# A helical minibinder against an acyltransferase

A phenylalanine on a helical stretch of the target, an acyltransferase from the Terrabacteria group, was the most distinctive residue of this site. Nonpolar side chains ran along the helix leading up to it, and an asparagine-rich loop at the N-terminus formed the site's other end. The starting binder was a 72-residue miniprotein of four helices. All structures and binding outcomes described here came from computation, and none was measured.

Target sequence, possibly a single domain of the enzyme: MIKNNVNNFKKIPRWLICKVIKLIGSFNHALYMNLYIKYLIKQGMDIKGNPIYIGTTTSFDGKDYSKIHIGDRTVISSDVRFLTHDYSLSRAVEATGRKLQKEIFLVKDIYVGQNCFIGTRSILMPGCNLGDNVIVGAGSVVRGKIPTNSMVLGNPAIIIGNTVQWAEKKMSSDYSFTNDR

Starting binder sequence: MFVKDLMNSRMTLEQMTLFLYQVAQLLQETDSDEEIVDAQYELYPKFFSKEELRRIVKFLSRNKRAVLQLVQ

In silico complex, binder last:
């Protein structure tokens, strides 16, 4: 008789839940998003409508995701980091010559609007506030307010274009549809 | 079939997670699908018939490489 050793799980770890969601998604991607959105909402995340995709390798700091706000139809790629906590403050305060009795930090909301695209390996810094239709290029470090219809890139991310203008240019050129195969 | 059978079980996400993790562990220990079915049926008789479990375990065994990532 074969027995399982998972009896030591008093509470199922987040990493295992995410691995299972990813496994299920490899066979049915629509179910993946349904399960993952429900999981993220259960962790406190403010999700409006139906984001198109949120990668499971994307990370959210802390245990309570209530400071994270994601709009309808937004795509969050793989390996994106949402940083709502900034622990660097203690080091900066000590550089002024003040001595701290306890470590201090800042916590700020992150807002991602509707119909955004956040490229892989981007970092969204505490207080980052993206409007609607924002495109963040892969590997960007984004802070502060980014207006609606902005395309941004870099570290620090800067506005490099307009989402609508870029789309109009690309619609007159070569492109492919998803599910073409 | 696997996804449909699993969803029809009415398991919560947490229960699905534990179920699949356990199957991954058992796949490391035996090549016998029926041993895995018997072990899982003992733990989850209210969620699956044995016939449903045989279908699920057959699918997971055929996809062993992907499933084993749960235990890596």

In the starting model, binder F2, F59 and N63 surrounded that phenylalanine, target F27. Binder helix 2 ran along target I12, L16, I17, V20 and I21 and continued toward the N-terminal loop. Each design below carried one replacement and was compared with the incumbent, the best design up to that point.

## The two ends of the site

The first design made the replacement A39→R in binder helix 3, where the alanine only grazed target I2. The modelled interface was essentially unchanged, so the starting binder remained the incumbent. The arginine found no lasting partner on the target, which suggested that its length and charge were accommodated in solvent.

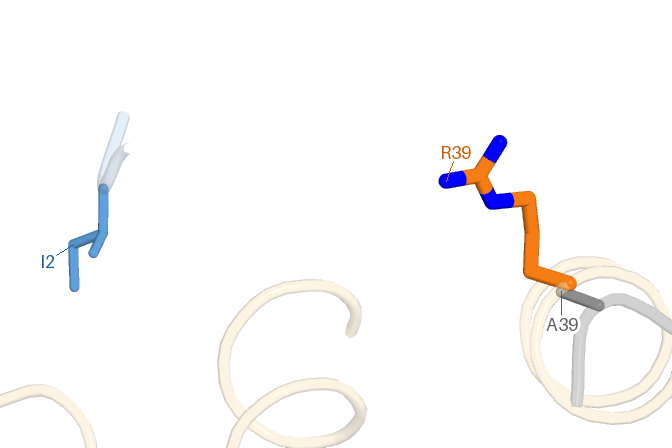
A39→R near target I2, with the old side chain in gray, the new one in orange and target residues in blue. The close-ups each come from a single predicted structure, whose polar contacts are dashed; the text goes by what most predictions agree on, which may be fewer bonds.

F2→D changed the binder's N-terminal loop, where the phenylalanine had rested against target F27. This design came out ahead in the prediction and became the incumbent. The aspartate made no persistent contact with the target, and binder L20 also lost its contact with target I24, so the contacts did not explain the gain. Aspartate often stabilizes the beginning of a helix, and it may have done so for helix 1.

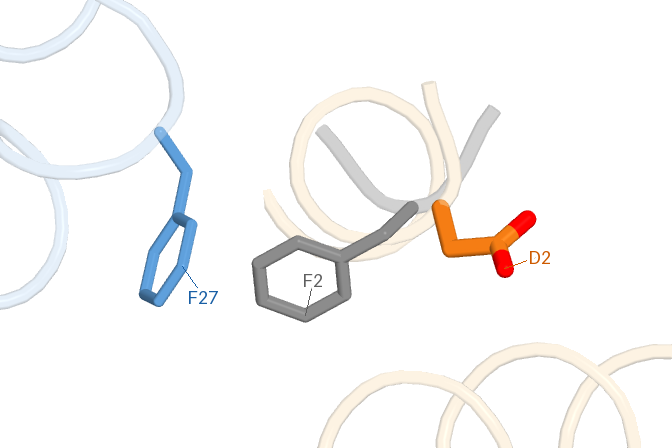
F2→D, shown with target F27.

In binder helix 2, Q22→F replaced a glutamine that lay against target N4. The modelled interface deteriorated, and Q22 was kept. The phenylalanine still met N4 and also reached target V6, but wider contact brought no benefit. A rigid ring with no hydrogen-bonding groups was probably a poorer neighbor for this asparagine-rich loop than a flexible amide.

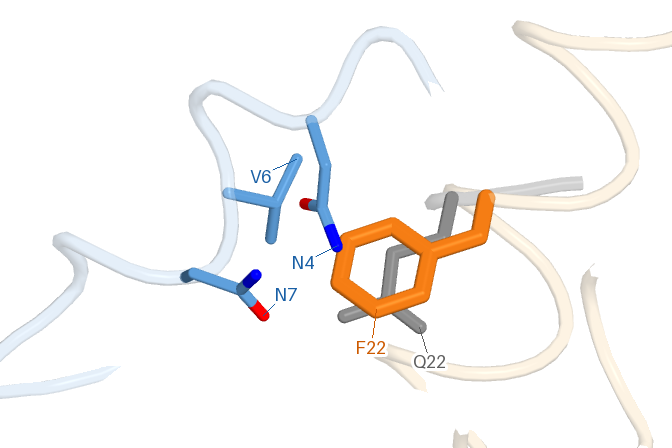
Q22→F beside target N4, V6 and N7.

## Binder helix 4 and the flank of helix 2

V67→P altered a position in binder helix 4 that had only slight contact with target L23. The design fell far behind in the prediction and was dropped. It could no longer be placed on the target with confidence. The valine's small contact seemed insufficient to explain so large a loss. More likely, proline, which lacks the backbone NH needed for helical hydrogen bonding, distorted the segment that presented binder Q69, L70 and Q72 to the target.

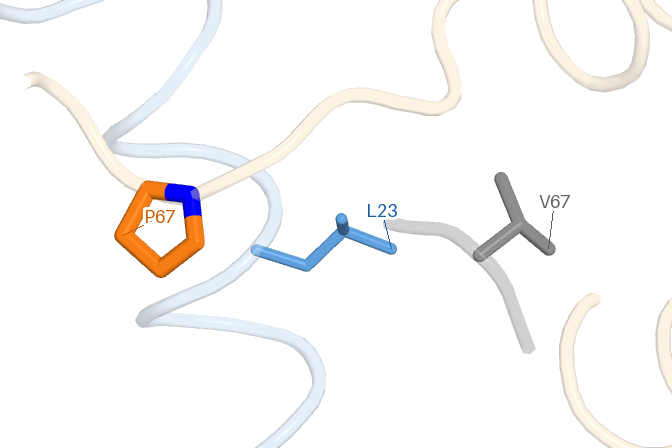
V67→P near target L23, with the variant laid onto the earlier design's pose.

Back on binder helix 2, Q25→R replaced a glutamine that brushed target N8. The change was predicted to be harmless but offered no advantage, and the incumbent stood. The arginine brushed the same residue just as lightly. Both side chains are long and polar, and this edge position apparently made little distinction between them.

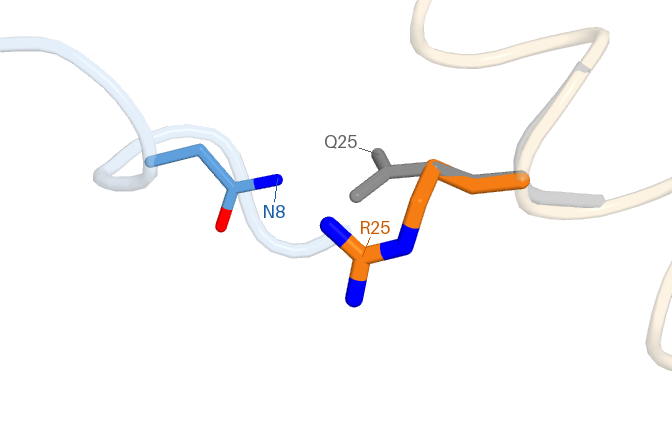
Q25→R next to target N8.

L70→P came near the end of binder helix 4, where the leucine nestled against target K19, V20 and L23. It was predicted to be severely harmful, and the leucine stayed. No reliable bound arrangement emerged for this variant. Proline removed a large nonpolar side chain suited to V20, L23 and the aliphatic stem of K19. It may also have disturbed the neighboring backbone hydrogen bonds from binder Q69 and Q72 to target K19, and this design could not separate the two effects.

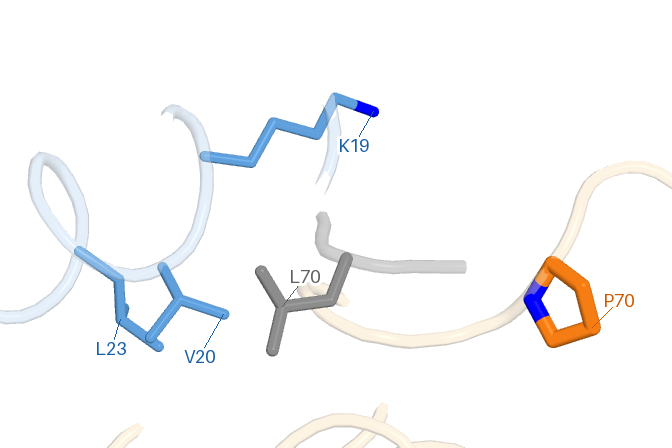
L70→P with target K19, V20 and L23, the variant overlaid on the earlier design's pose.

## Around target F27

Earlier in binder helix 4, F59→L replaced a ring that sat against target F27. The prediction put the design about level with the incumbent, which was retained. Leucine kept the contact with F27. A sizeable nonpolar side chain therefore seemed sufficient here, with no particular need for one aromatic ring to meet another.

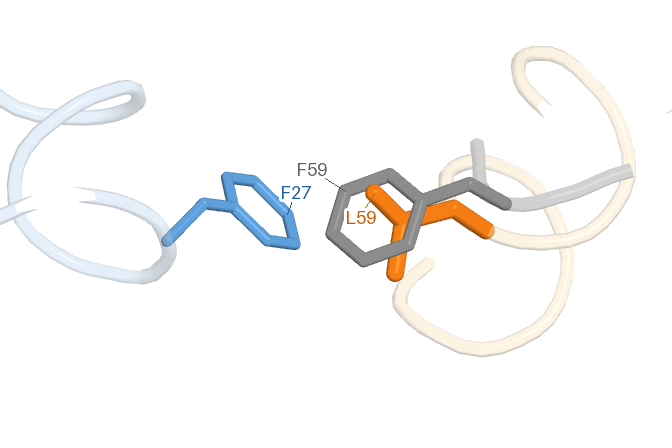
F59→L against target F27.

K4→F, in binder helix 1, replaced a lysine that had no consistent contact with the target. The modelled interface improved, and the new incumbent carried F2→D/K4→F. The new ring settled against target I24 and F27. Nearby, binder D2 now lay against target N28, and both D2 and binder D5 hydrogen-bonded to it, while binder M7 lost its contact with target L31.

The likely reason for the gain was that phenylalanine covered a nonpolar patch poorly suited to a charged lysine. It engaged the same target residues that had lost contacts with F2→D, and it may have seated helix 1 so that the aspartates could reach the amide of N28. The replacement was tested only with D2 present, so its effect alone was unknown.

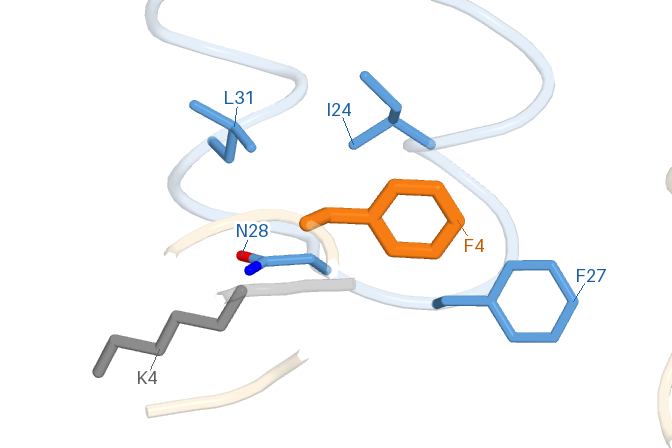
K4→F among target I24, F27, N28 and L31.

## Facing the target's N-terminal loop

D33→N removed a negative charge from binder helix 3, at a position with no regular target partner. The predicted outcome hardly moved, and D33 was kept. The asparagine likewise stayed clear of the target. Binder Y21 picked up a contact with target N7, without evident benefit. The charge at position 33 was probably too remote to matter.

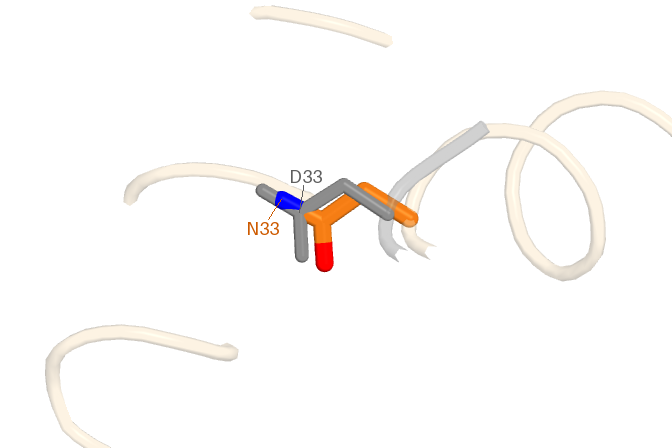
D33→N, with no target residue close enough to be drawn.

At the end of binder helix 2, E29→P replaced a glutamate that by then only skimmed target I2. This proline was predicted to be harmless, though it did not displace the incumbent. It had no stable contact of its own, and binder L26 lost its contact with I2. The helix was already giving way to a loop here, which may explain why the backbone restriction cost so little.

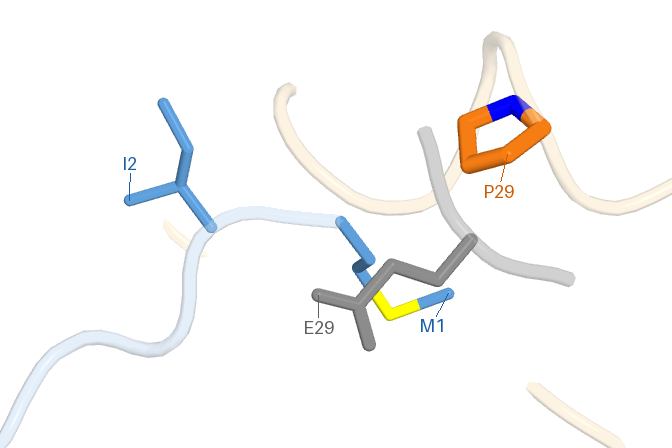
E29→P near target M1 and I2.

L43→P fell within binder helix 3, where the leucine lightly touched target N4, V6 and N7. The design came out neither ahead nor behind in the prediction and was not carried forward. Those light contacts faded, and binder E14 lost its contact with target I12. The contacts did not explain why a proline inside a helix was tolerated, although helix 3 contributed little to the interface directly.

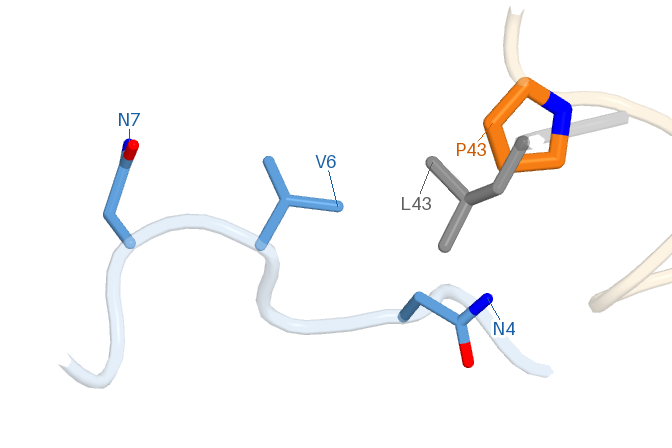
L43→P opposite target N4, V6 and N7.

A39→I revisited the helix 3 alanine, which in this incumbent made glancing contact with target N4. The modelled interface held steady, and so did the incumbent. Isoleucine formed no sustained contact with the target. Like arginine before it, it apparently had no surface within easy reach to settle on.

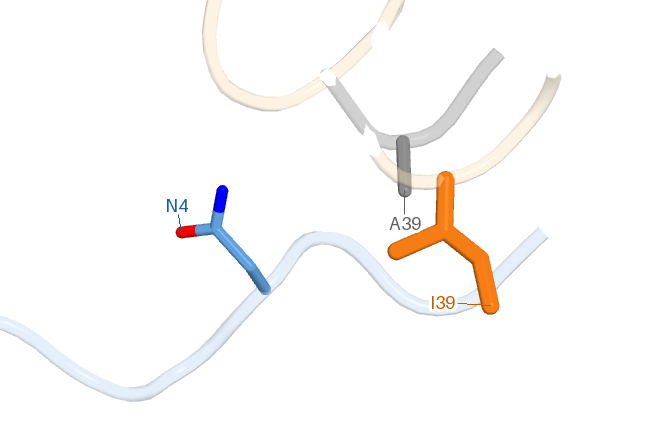
A39→I near target N4.

E35→K reversed the charge of a binder helix 3 residue that leaned on target I2. The reversal was predicted to be neutral, and the glutamate remained. Lysine leaned on I2 as well. The contact presumably relied on the methylene groups that both side chains offer, since isoleucine has no charge to favor either tip.

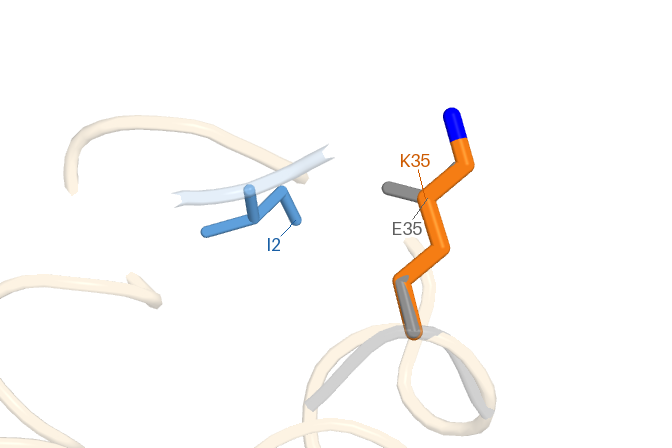
E35→K against target I2.

## The rim of the interface

N8→R, in binder helix 1, replaced an asparagine that touched target L31 in the incumbent. The two designs were roughly tied in the prediction, so the asparagine was kept. Arginine preserved the L31 contact, and binder M16 gained one with target I24. The position was probably exposed enough for either polar side chain to rest on the leucine while keeping its tip in water.

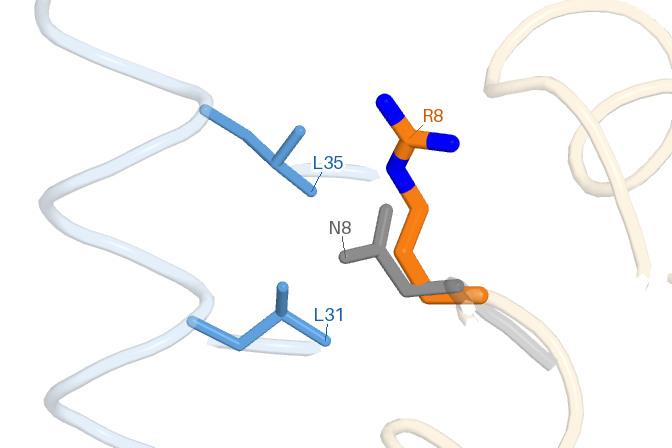
N8→R beside target L31 and L35.

A39→V put a small branched side chain in place of the binder alanine that grazed target N4. It was predicted to be neither helpful nor harmful, and the incumbent was unchanged. Valine made only faint contact with target I2 and N4. With arginine, isoleucine and valine all performing like alanine, position 39 appeared to lie outside the working interface.

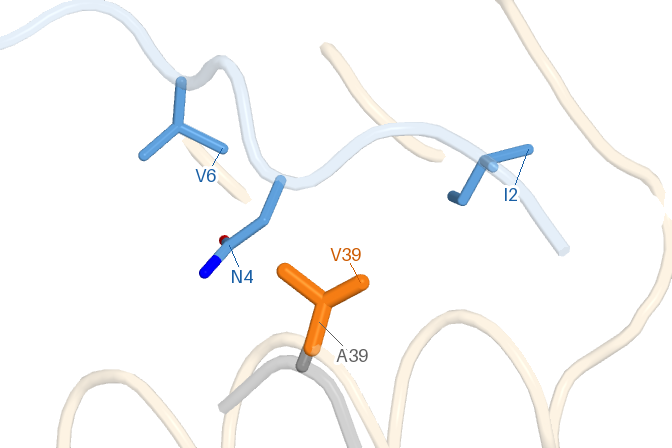
A39→V with target I2, N4 and V6.

## What the target wants from a binder

The best design overall carried F2→D/K4→F. It came out far ahead of the starting binder in the prediction, and its interface was modelled with confidence.

Final binder sequence: MDVFDLMNSRMTLEQMTLFLYQVAQLLQETDSDEEIVDAQYELYPKFFSKEELRRIVKFLSRNKRAVLQLVQ

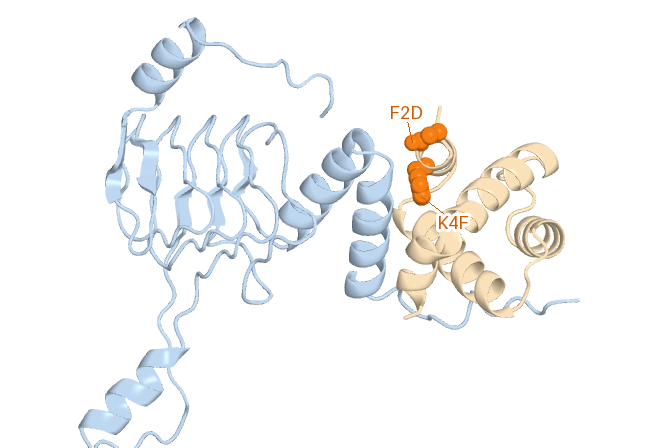
The whole final complex, with the target in pale blue, the binder in pale orange and the side chains that differ from the start as orange spheres.

The predictions favored nonpolar cover for the target's helical face, with polar groups at its border. That meant an aromatic ring at binder position 4 against target I24 and F27, and a large nonpolar residue at position 59, where phenylalanine and leucine served equally. Binder N63 and A66 completed the surroundings of F27. Aspartate was preferred to phenylalanine at binder position 2, and in the final model it joined D5 in hydrogen-bonding to target N28.

Binder L13, T17, L18 and Y21 carried the middle of the modelled interface, over target V6, F9, I12, L16, I17, V20 and I21, though their requirements were never tested by replacement. The predictions also favored an intact end to helix 4, with binder L70 on target K19, V20 and L23, and backbone hydrogen bonds from Q69 and Q72 to K19.

The replacements to avoid, according to the predictions, were proline at binder positions 67 and 70 and phenylalanine at position 22, where glutamine better suited the target's polar loop. Binder positions 8, 25, 29, 33, 35, 39 and 43 tolerated the replacements tried, with no predicted gain from any of them.